# Substitutions in a nanobody against a head-to-tail stopper

The target is the head-to-tail stopper from Acrocarpospora macrocephala.

Target sequence: MAGLPEIWLVHEVQVEPFAGAGAYGDTFGPAVTRAGFMEEKRRKIRDKNGAEVVSNSTFYTQLDHVADFPVGSRVAYAGRVSKVLTADRHDGAGLPLPSHLEVYLQ

Starting nanobody, numbered sequentially along the chain: QVQLVESGGGLVQAGDSLRLSCAASGRTSSILLLGWFRQAPGKERERVASIDISSGRTDYADSVKGRFTISRDNAKRTLYLQMNTLKPEDTAVYYCAALLRGMLTYWGQGTQVTVSS

The predicted pose of the binder on its target:
């Protein structure tokens, strides 16, 4: 199934994928640039433990970028850095819906 | 589902202004982005301008910055494109489009704009 139409992917982020916790804090992989659409809207979501948290924005991007956005990754956009709260896969298989990734940001 | 109907196209001379309208109906509460696109003969469809519904943030193609303005009237569910200082290069079929939650795109039928030199 085709991904998001590129005509809508008008924003870019830099993402440093979370690579693990160490003795002196979290570690991150190299930054990569990914195109998408940044929706600036607060939402209540549930984290991996089922607790309610507030997301301040959602970055919509192609599904095949999922490995760049593990929980705890750092996303730079518009001069700010946000932490990935969760990244939800939306697979459009079997329907005429675009496959995509929804990245919820702190 | 969403229906989009464009109007306001026509034949004008270089330097003239023209205002396009796009009436939206149906489940318009699911729209994330509205935009104007255009397709000239023998060319691929290109984005002209878009507006983010929740923030009001607008984006423009470089070729139209300073000349075109996208706006909307929420009460009338209408998207506008004000086109000033028109050039023959602006000749195209102009389409209104909506990106909905779930990432589906709906298109209008298009309206022809022709700018003579």
């Amino acid at each position: 199934m085709a991904g998001l139409p590129e005509i809508w992917l008008v924003h870019e982020v830099q993402v440093e994928p979370f690579a693990g916790a160490g003795a002196y804090g979290d570690t991150f992989g190299p930054a990569v640039t990914r195109a998408g659409f940044m929706e600036e809207k607060r939402r209540k979501i549930r984290d991996k433990n089922g607790a309610e948290v507030v997301s301040n924005s959602t970055f919509y991007t192609q599904l095949d970028h999922v490995a760049d956005f593990p929980v705890g990754s750092r996303v730079a956009y518009a001069g700010r850095v946000s932490k990935v709260l969760t990244a939800d896969r939306h697979d459009g298989a079997g329907l005429p819906l675009p496959s995509h990734l929804e990245v919820y940001l702190q | 589902q969403v229906q989009l109907v464009e109007s306001g196209g026509g034949l004008v001379q270089a330097g003239d202004s023209l205002r396009l309208s796009c009436a939206a109906s149906g489940r318009t509460s699911s729209i994330l982005l509205l935009g104007w696109f255009r397709q000239a003969p023998g060319k691929e469809r290109e984005r002209v301008a878009s507006i983010d519904i929740s923030s009001g943030r607008t984006d423009y193609a470089d070729s139209v910055k300073g000349r075109f303005t996208i706006s909307r009237d929420n009460a009338k569910r209408t998207l506008y494109l004000q086109m000033n200082t028109l050039k023959p290069e602006d000749t195209a079929v102009y389409y209104c489009a909506a990106l909905l939650r779930g990432m589906l795109t709906y298109w209008g039928q298009g309206t022809q704009v022709t700018v003579s030199s």

Every structure and binding effect described here is a computed prediction rather than a measurement.

## S54R

In the starting design, our first template, the binder's S54 sits in CDR2 and only grazes target E39 and E40. Does S54R compromise recognition of the target?

Yes, predicted recognition suffers, and the template stays. The design has no reliably placed structure, so contacts cannot explain the loss.

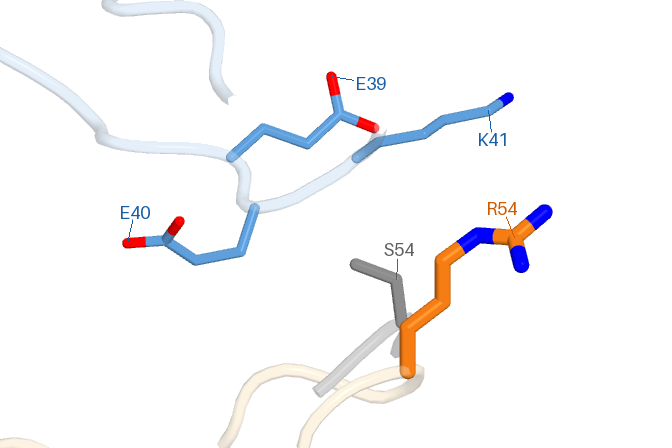
S54R near target E39, E40 and K41, with the old side chain gray, the new one orange and target residues blue. Throughout, dashed lines are the polar contacts of just the one model drawn; the text goes by what most predictions agree on, which may be fewer bonds.

## L99F

The binder's L99, in CDR3, rests against target W8. Would L99F make binding worse or better?

Neither, by prediction, so leucine stays. The phenylalanine touches target F37 as well as W8, and binder L32 meets target E39, but the added contacts bring no evident benefit.

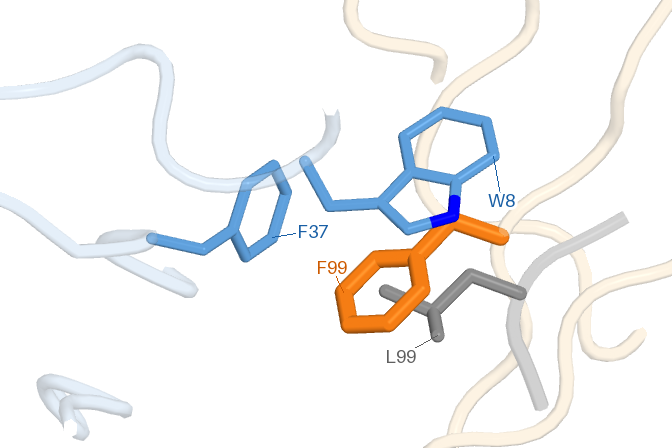
L99F beside target W8 and F37.

## D52T

In CDR2, the binder's D52 lies against target F37. Does D52T favour or disfavour binding?

It strongly favours predicted binding, and this design becomes the template. T52 leans on target H11, while binder S54 settles against target E39 and E40 and hydrogen bonds to the E40 backbone. Removing a negative charge beside an aromatic ring and near two glutamates probably lets the loop sit closer.

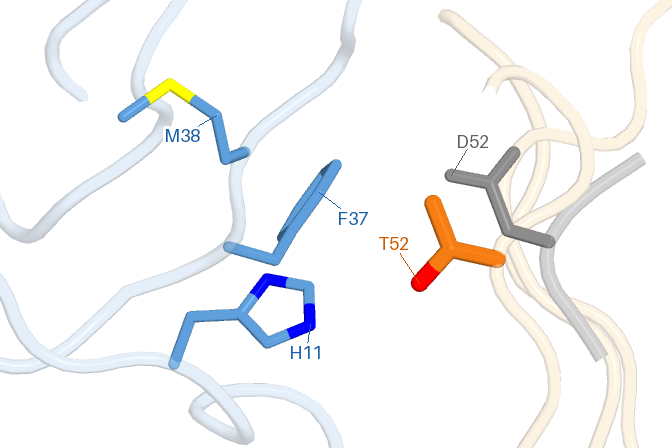
D52T among target H11, F37 and M38.

## S54K

Binder S54 now touches target E39 and E40 and bonds to the latter's backbone. Does S54K leave the target bound more firmly?

No, far less firmly in the model, and serine is kept. Lysine retains the backbone bond, but the binder shifts, and its L33 and F37 lose target W8. Although the charge looks suited to glutamates, the long side chain may not fit here.

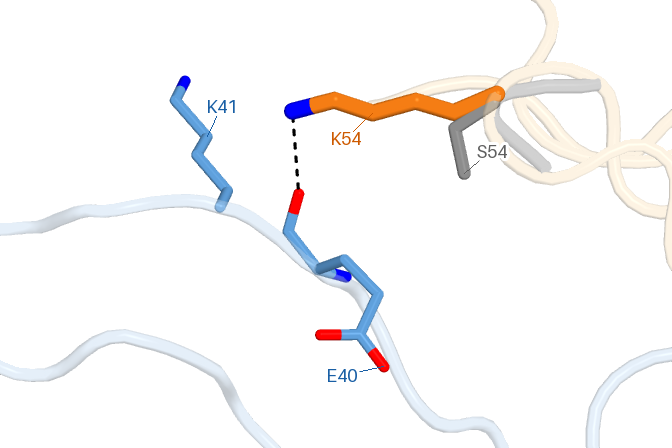
S54K near target E40 and K41, with the old binder laid onto the new pose.

## L99F with T52 in place

In this template, binder L99 touches both W8 and F37 of the target. With L99F, would the binder hold on more firmly?

No, the predicted hold is much weaker, and the template stands. F99 keeps only W8. Binder T52 gains a hydrogen bond to target H11, but binder F37 loses target W8 and binder M103 loses target F37. The larger ring may disturb its neighbours' packing.

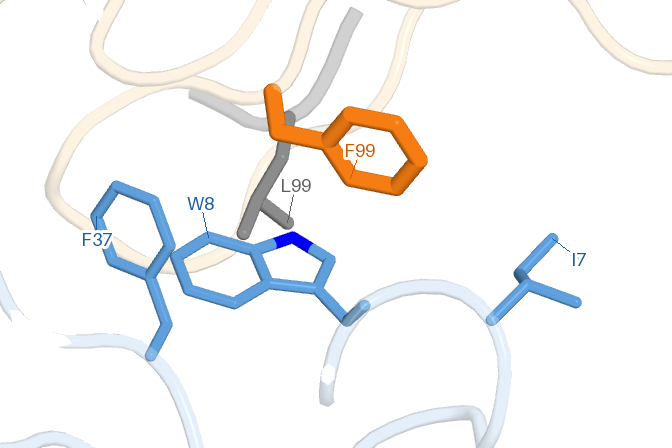
L99F with target I7, W8 and F37.

## L33A/D59V/M103F

Binder L33, in CDR1, contacts target W8 and F37. Binder D59, in CDR2, hydrogen bonds to target H11, and M103, in CDR3, lies among target L4, F37, Y60, P98 and H100. What is the binding outcome of L33A/D59V/M103F?

A predicted improvement, and all three enter the template. A33 keeps both of leucine's partners, V59 meets target V10, and F103 covers target L4, P5, F37 and Y60. Binder R57 also forms a salt bridge with target E40. A better match of nonpolar surfaces is plausible, though no single substitution can take the credit.

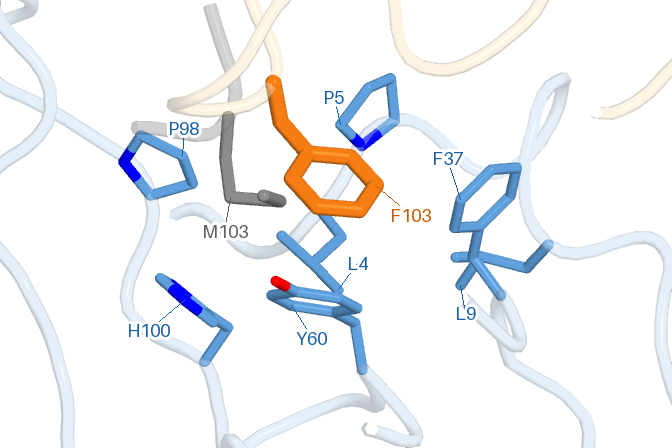
M103F among target L4, P5, F37, Y60, P98 and H100.

## V59M

The binder's V59 sits against target V10. Does V59M compromise recognition?

No, computed recognition is essentially unaffected, and valine stays. Methionine touches the same V10, suggesting that either nonpolar side chain can cover this spot.

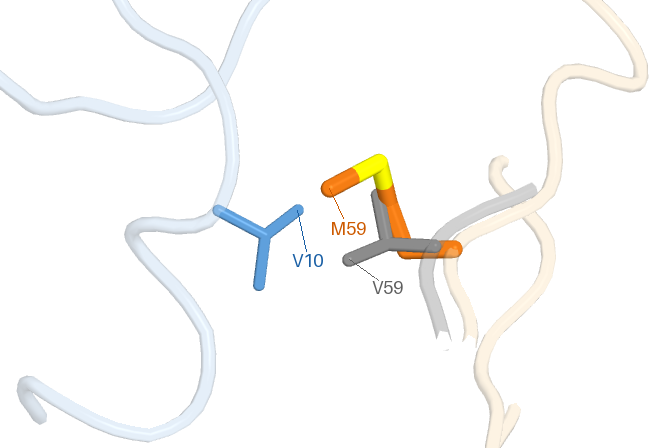
V59M next to target V10.

## A97P

At the base of CDR3, binder A97 touches target W8. Would A97P make this a worse binder or a better one?

Neither, according to the prediction, so the template is unchanged. Proline still meets W8, although binder F37 loses it. A compact nonpolar residue seems sufficient here.

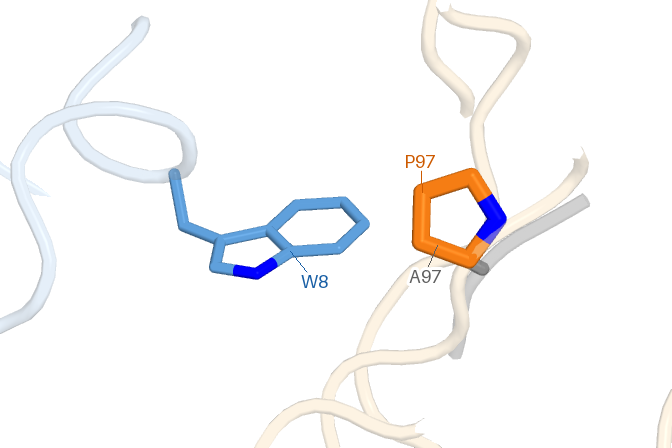
A97P next to target W8.

## S54G/A98Q/F103V

Binder S54 contacts target E39 and E40, A98 in CDR3 only brushes target W8, and F103 covers target L4, P5, F37 and Y60. Is binding favoured or disfavoured by S54G/A98Q/F103V?

It is heavily disfavoured in the model, and none is kept. G54 has no stable contact, Q98 remains peripheral, and V103 trades target P5 and F37 for P98 and H100. Losing the bond to the E40 backbone and the aromatic ring could both matter, but their effects cannot be separated.

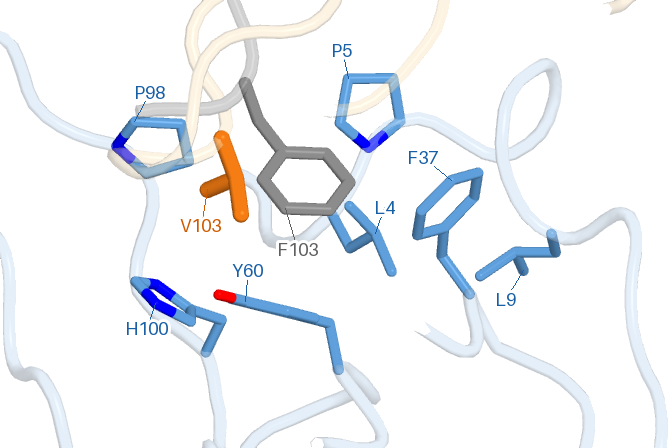
F103V among target L4, P5, F37, Y60, P98 and H100.

## L99F with A33, T52, V59 and F103 in place

Binder L99 still lies against target W8 and F37. Does L99F leave the target more firmly bound than this template does?

Yes, more firmly by prediction, and the design becomes the template. F99 spans target P5, W8 and F37, while binder F103 moves from P5 and F37 to target P98 and H100. The same substitution has now been neutral, harmful and helpful. Perhaps the smaller binder A33 makes room for the ring, though V59 and F103 arrived with it.

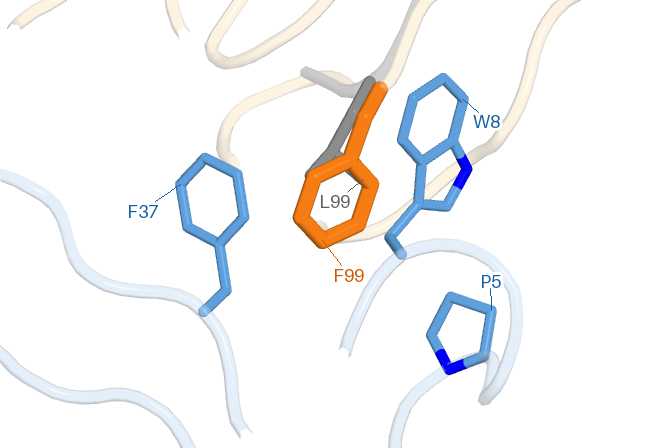
L99F beside target P5, W8 and F37.

## L34P

The binder's L34, in CDR1, scarcely reaches target W8. If it carried L34P, would the binder grip more firmly?

No, the expected grip is about the same, and leucine remains. Proline is just as marginal to the interface, which probably explains the indifference.

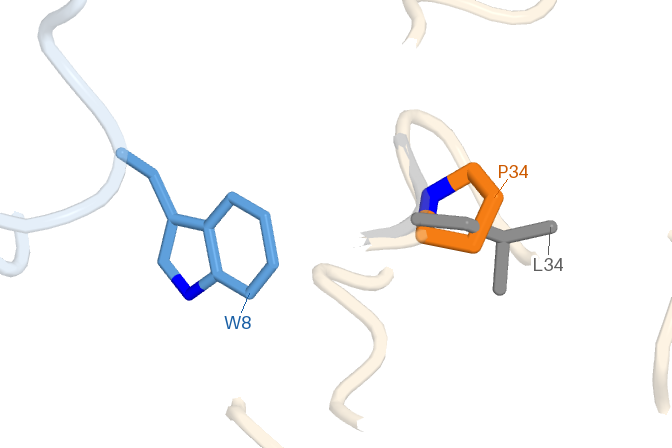
L34P near target W8.

## T52M/A97W/R101H

Binder T52 hydrogen bonds to target H11 and touches target F37, while binder A97 meets target W8. In CDR3, R101 forms a salt bridge with target E39, close to the target's positive K41 and R43. What does T52M/A97W/R101H do to binding?

It brings a large predicted reduction, and the template stays. The complex is too uncertain to read contacts from. Crowding at positions 52 and 97 is one guess, but no individual substitution can be blamed.

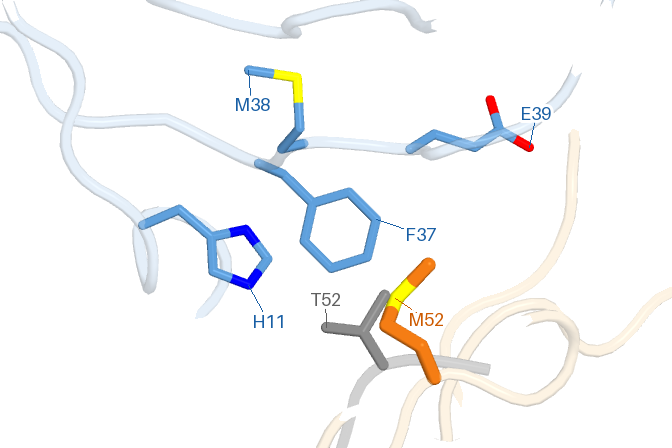
T52M near target H11, F37, M38 and E39.

## R57N

In CDR2, binder R57 lies along target Y77 and forms a salt bridge with target E40. Does R57N impair recognition?

No, predicted recognition holds steady, and the template keeps arginine. Asparagine instead hydrogen bonds to target H11, which may offset the lost contacts.

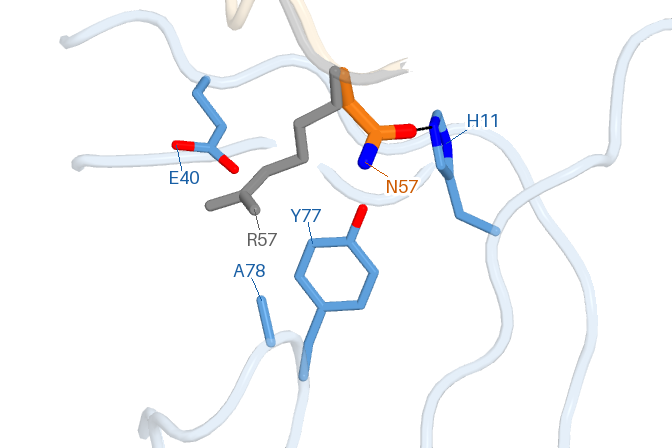
R57N among target H11, E40, Y77 and A78.

## F103Q

Binder F103 now nestles among target L4, Y60, P98 and H100. Would binding be better or worse with F103Q?

Worse, the model predicts, so phenylalanine stays. Glutamine reaches the same residues and adds a hydrogen bond to H100, while binder R101 loses its salt bridge to target E39. This largely nonpolar patch probably gains more from a hydrophobic ring than from an amide, which is costly to remove from water.

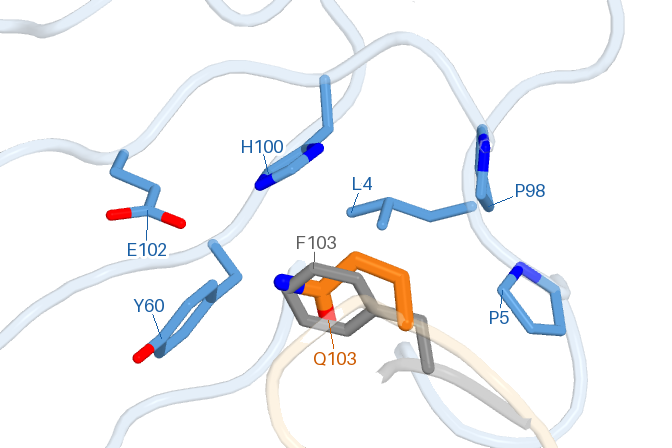
F103Q among target L4, Y60, P98 and H100.

## R101D

Binder R101 pairs with target E39 but also sits near target K41 and R43. Does the charge reversal R101D favour or disfavour binding?

It does neither in the prediction, and is not carried forward. Aspartate makes no lasting target contact. Arginine's attraction to E39 may be roughly cancelled by repulsion from its positive neighbours, leaving little to lose.

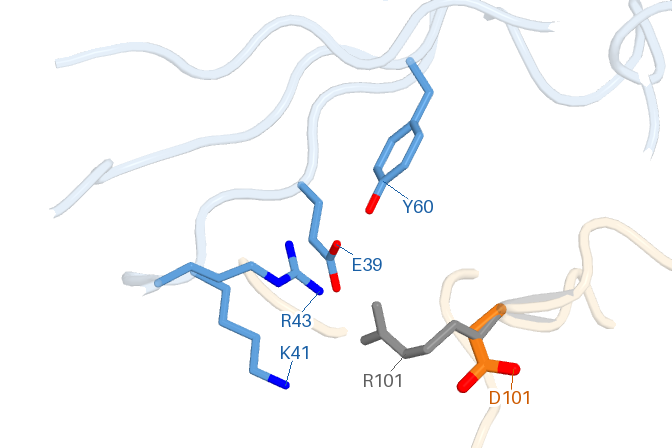
R101D near target E39, K41, R43 and Y60.

## S55K

The binder's S55, in CDR2, touches target E40. Is the target bound more firmly after S55K?

No, about as firmly in the model, so serine stays. Lysine touches E40 without forming a salt bridge, and binder T52 loses target H11. An opposite charge nearby is apparently not enough to help.

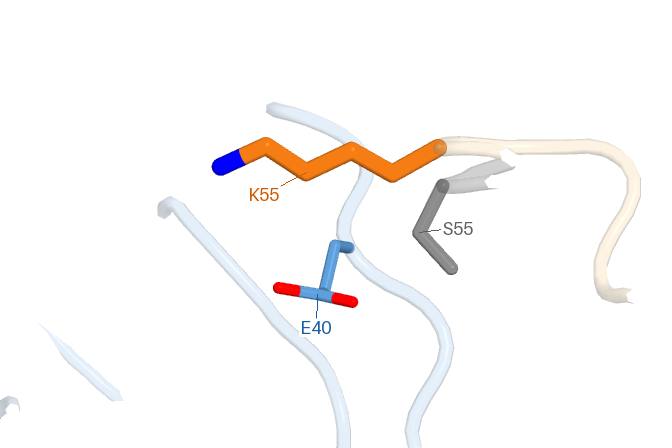
S55K beside target E40.

## G35M/S54H/F103Y

Binder G35, in CDR1, skims target W8, S54 bonds to the target's E40 backbone, and F103 contacts target L4, Y60, P98 and H100. Would G35M/S54H/F103Y give a firmer hold?

No, a far weaker one is predicted, and the template stands. M35 reaches target V10, H54 leaves E40 for target K41, and Y103 retains only P98. Binder A33 and F37 both lose target W8. Added bulk may unseat the interface, though the responsible substitution is unclear.

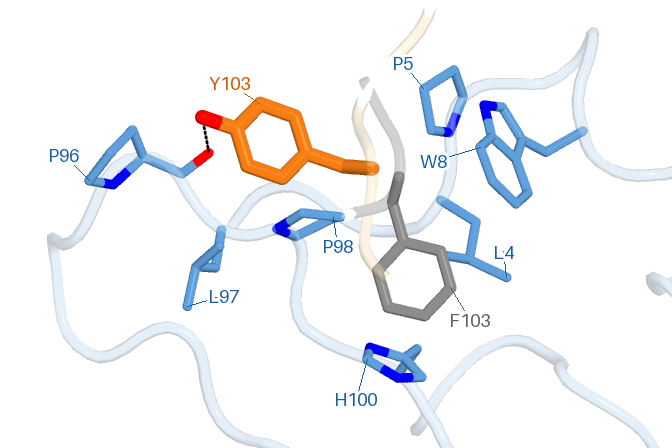
F103Y near target L4, W8, P98 and H100.

## T52S/R57G/F99L

Binder T52 engages target H11 and F37, R57 engages target E40 and Y77, and F99 spans target P5, W8 and F37. What is the outcome of T52S/R57G/F99L?

A large drop in predicted binding, so none is adopted. S52 loses the H11 hydrogen bond and only grazes target F37 and M38, G57 has no persistent contact, and L99 gives up P5. Trimming all three probably removes too much contact, in unknown shares.

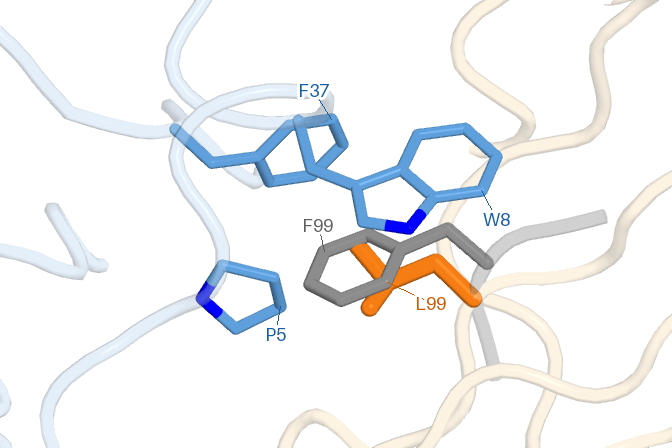
F99L beside target P5, W8 and F37.

## What this target wants from a binder

The best design carries L33A/D52T/D59V/L99F/M103F. It is predicted to bind far better than the start, with a confidently modelled interface.

Final sequence: QVQLVESGGGLVQAGDSLRLSCAASGRTSSILALGWFRQAPGKERERVASITISSGRTVYADSVKGRFTISRDNAKRTLYLQMNTLKPEDTAVYYCAAFLRGFLTYWGQGTQVTVSS

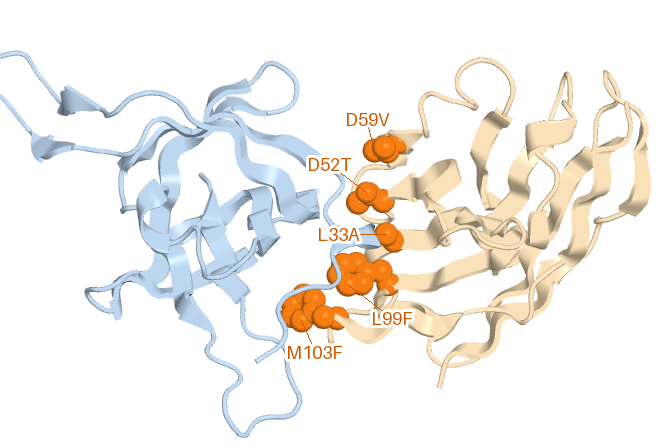
The whole final complex, with the target pale blue, the binder pale orange and side chains that differ from the start as orange spheres.

The predictions favour a fitted, nonpolar surface around target I7, W8 and F37, supplied by binder A33, F37, A97, F99 and W107, with T105 hydrogen bonding to W8. Phenylalanine at 99 helps only in the template carrying L33A/D59V/M103F, so it should be judged with its neighbours. The target's L4, Y60, P98 and H100 patch prefers phenylalanine to glutamine at binder 103, while target V10 accepts valine or methionine at binder 59.

In CDR2, the predictions favour small, neutral, polar residues: threonine at 52 against target H11, and serine at 54 against the target's E40 backbone. The salt bridges from binder 57 and 101 each appear replaceable. The models argue against aspartate at 52, long positive side chains at 54 and, more tentatively, combinations that enlarge or trim several interface residues at once.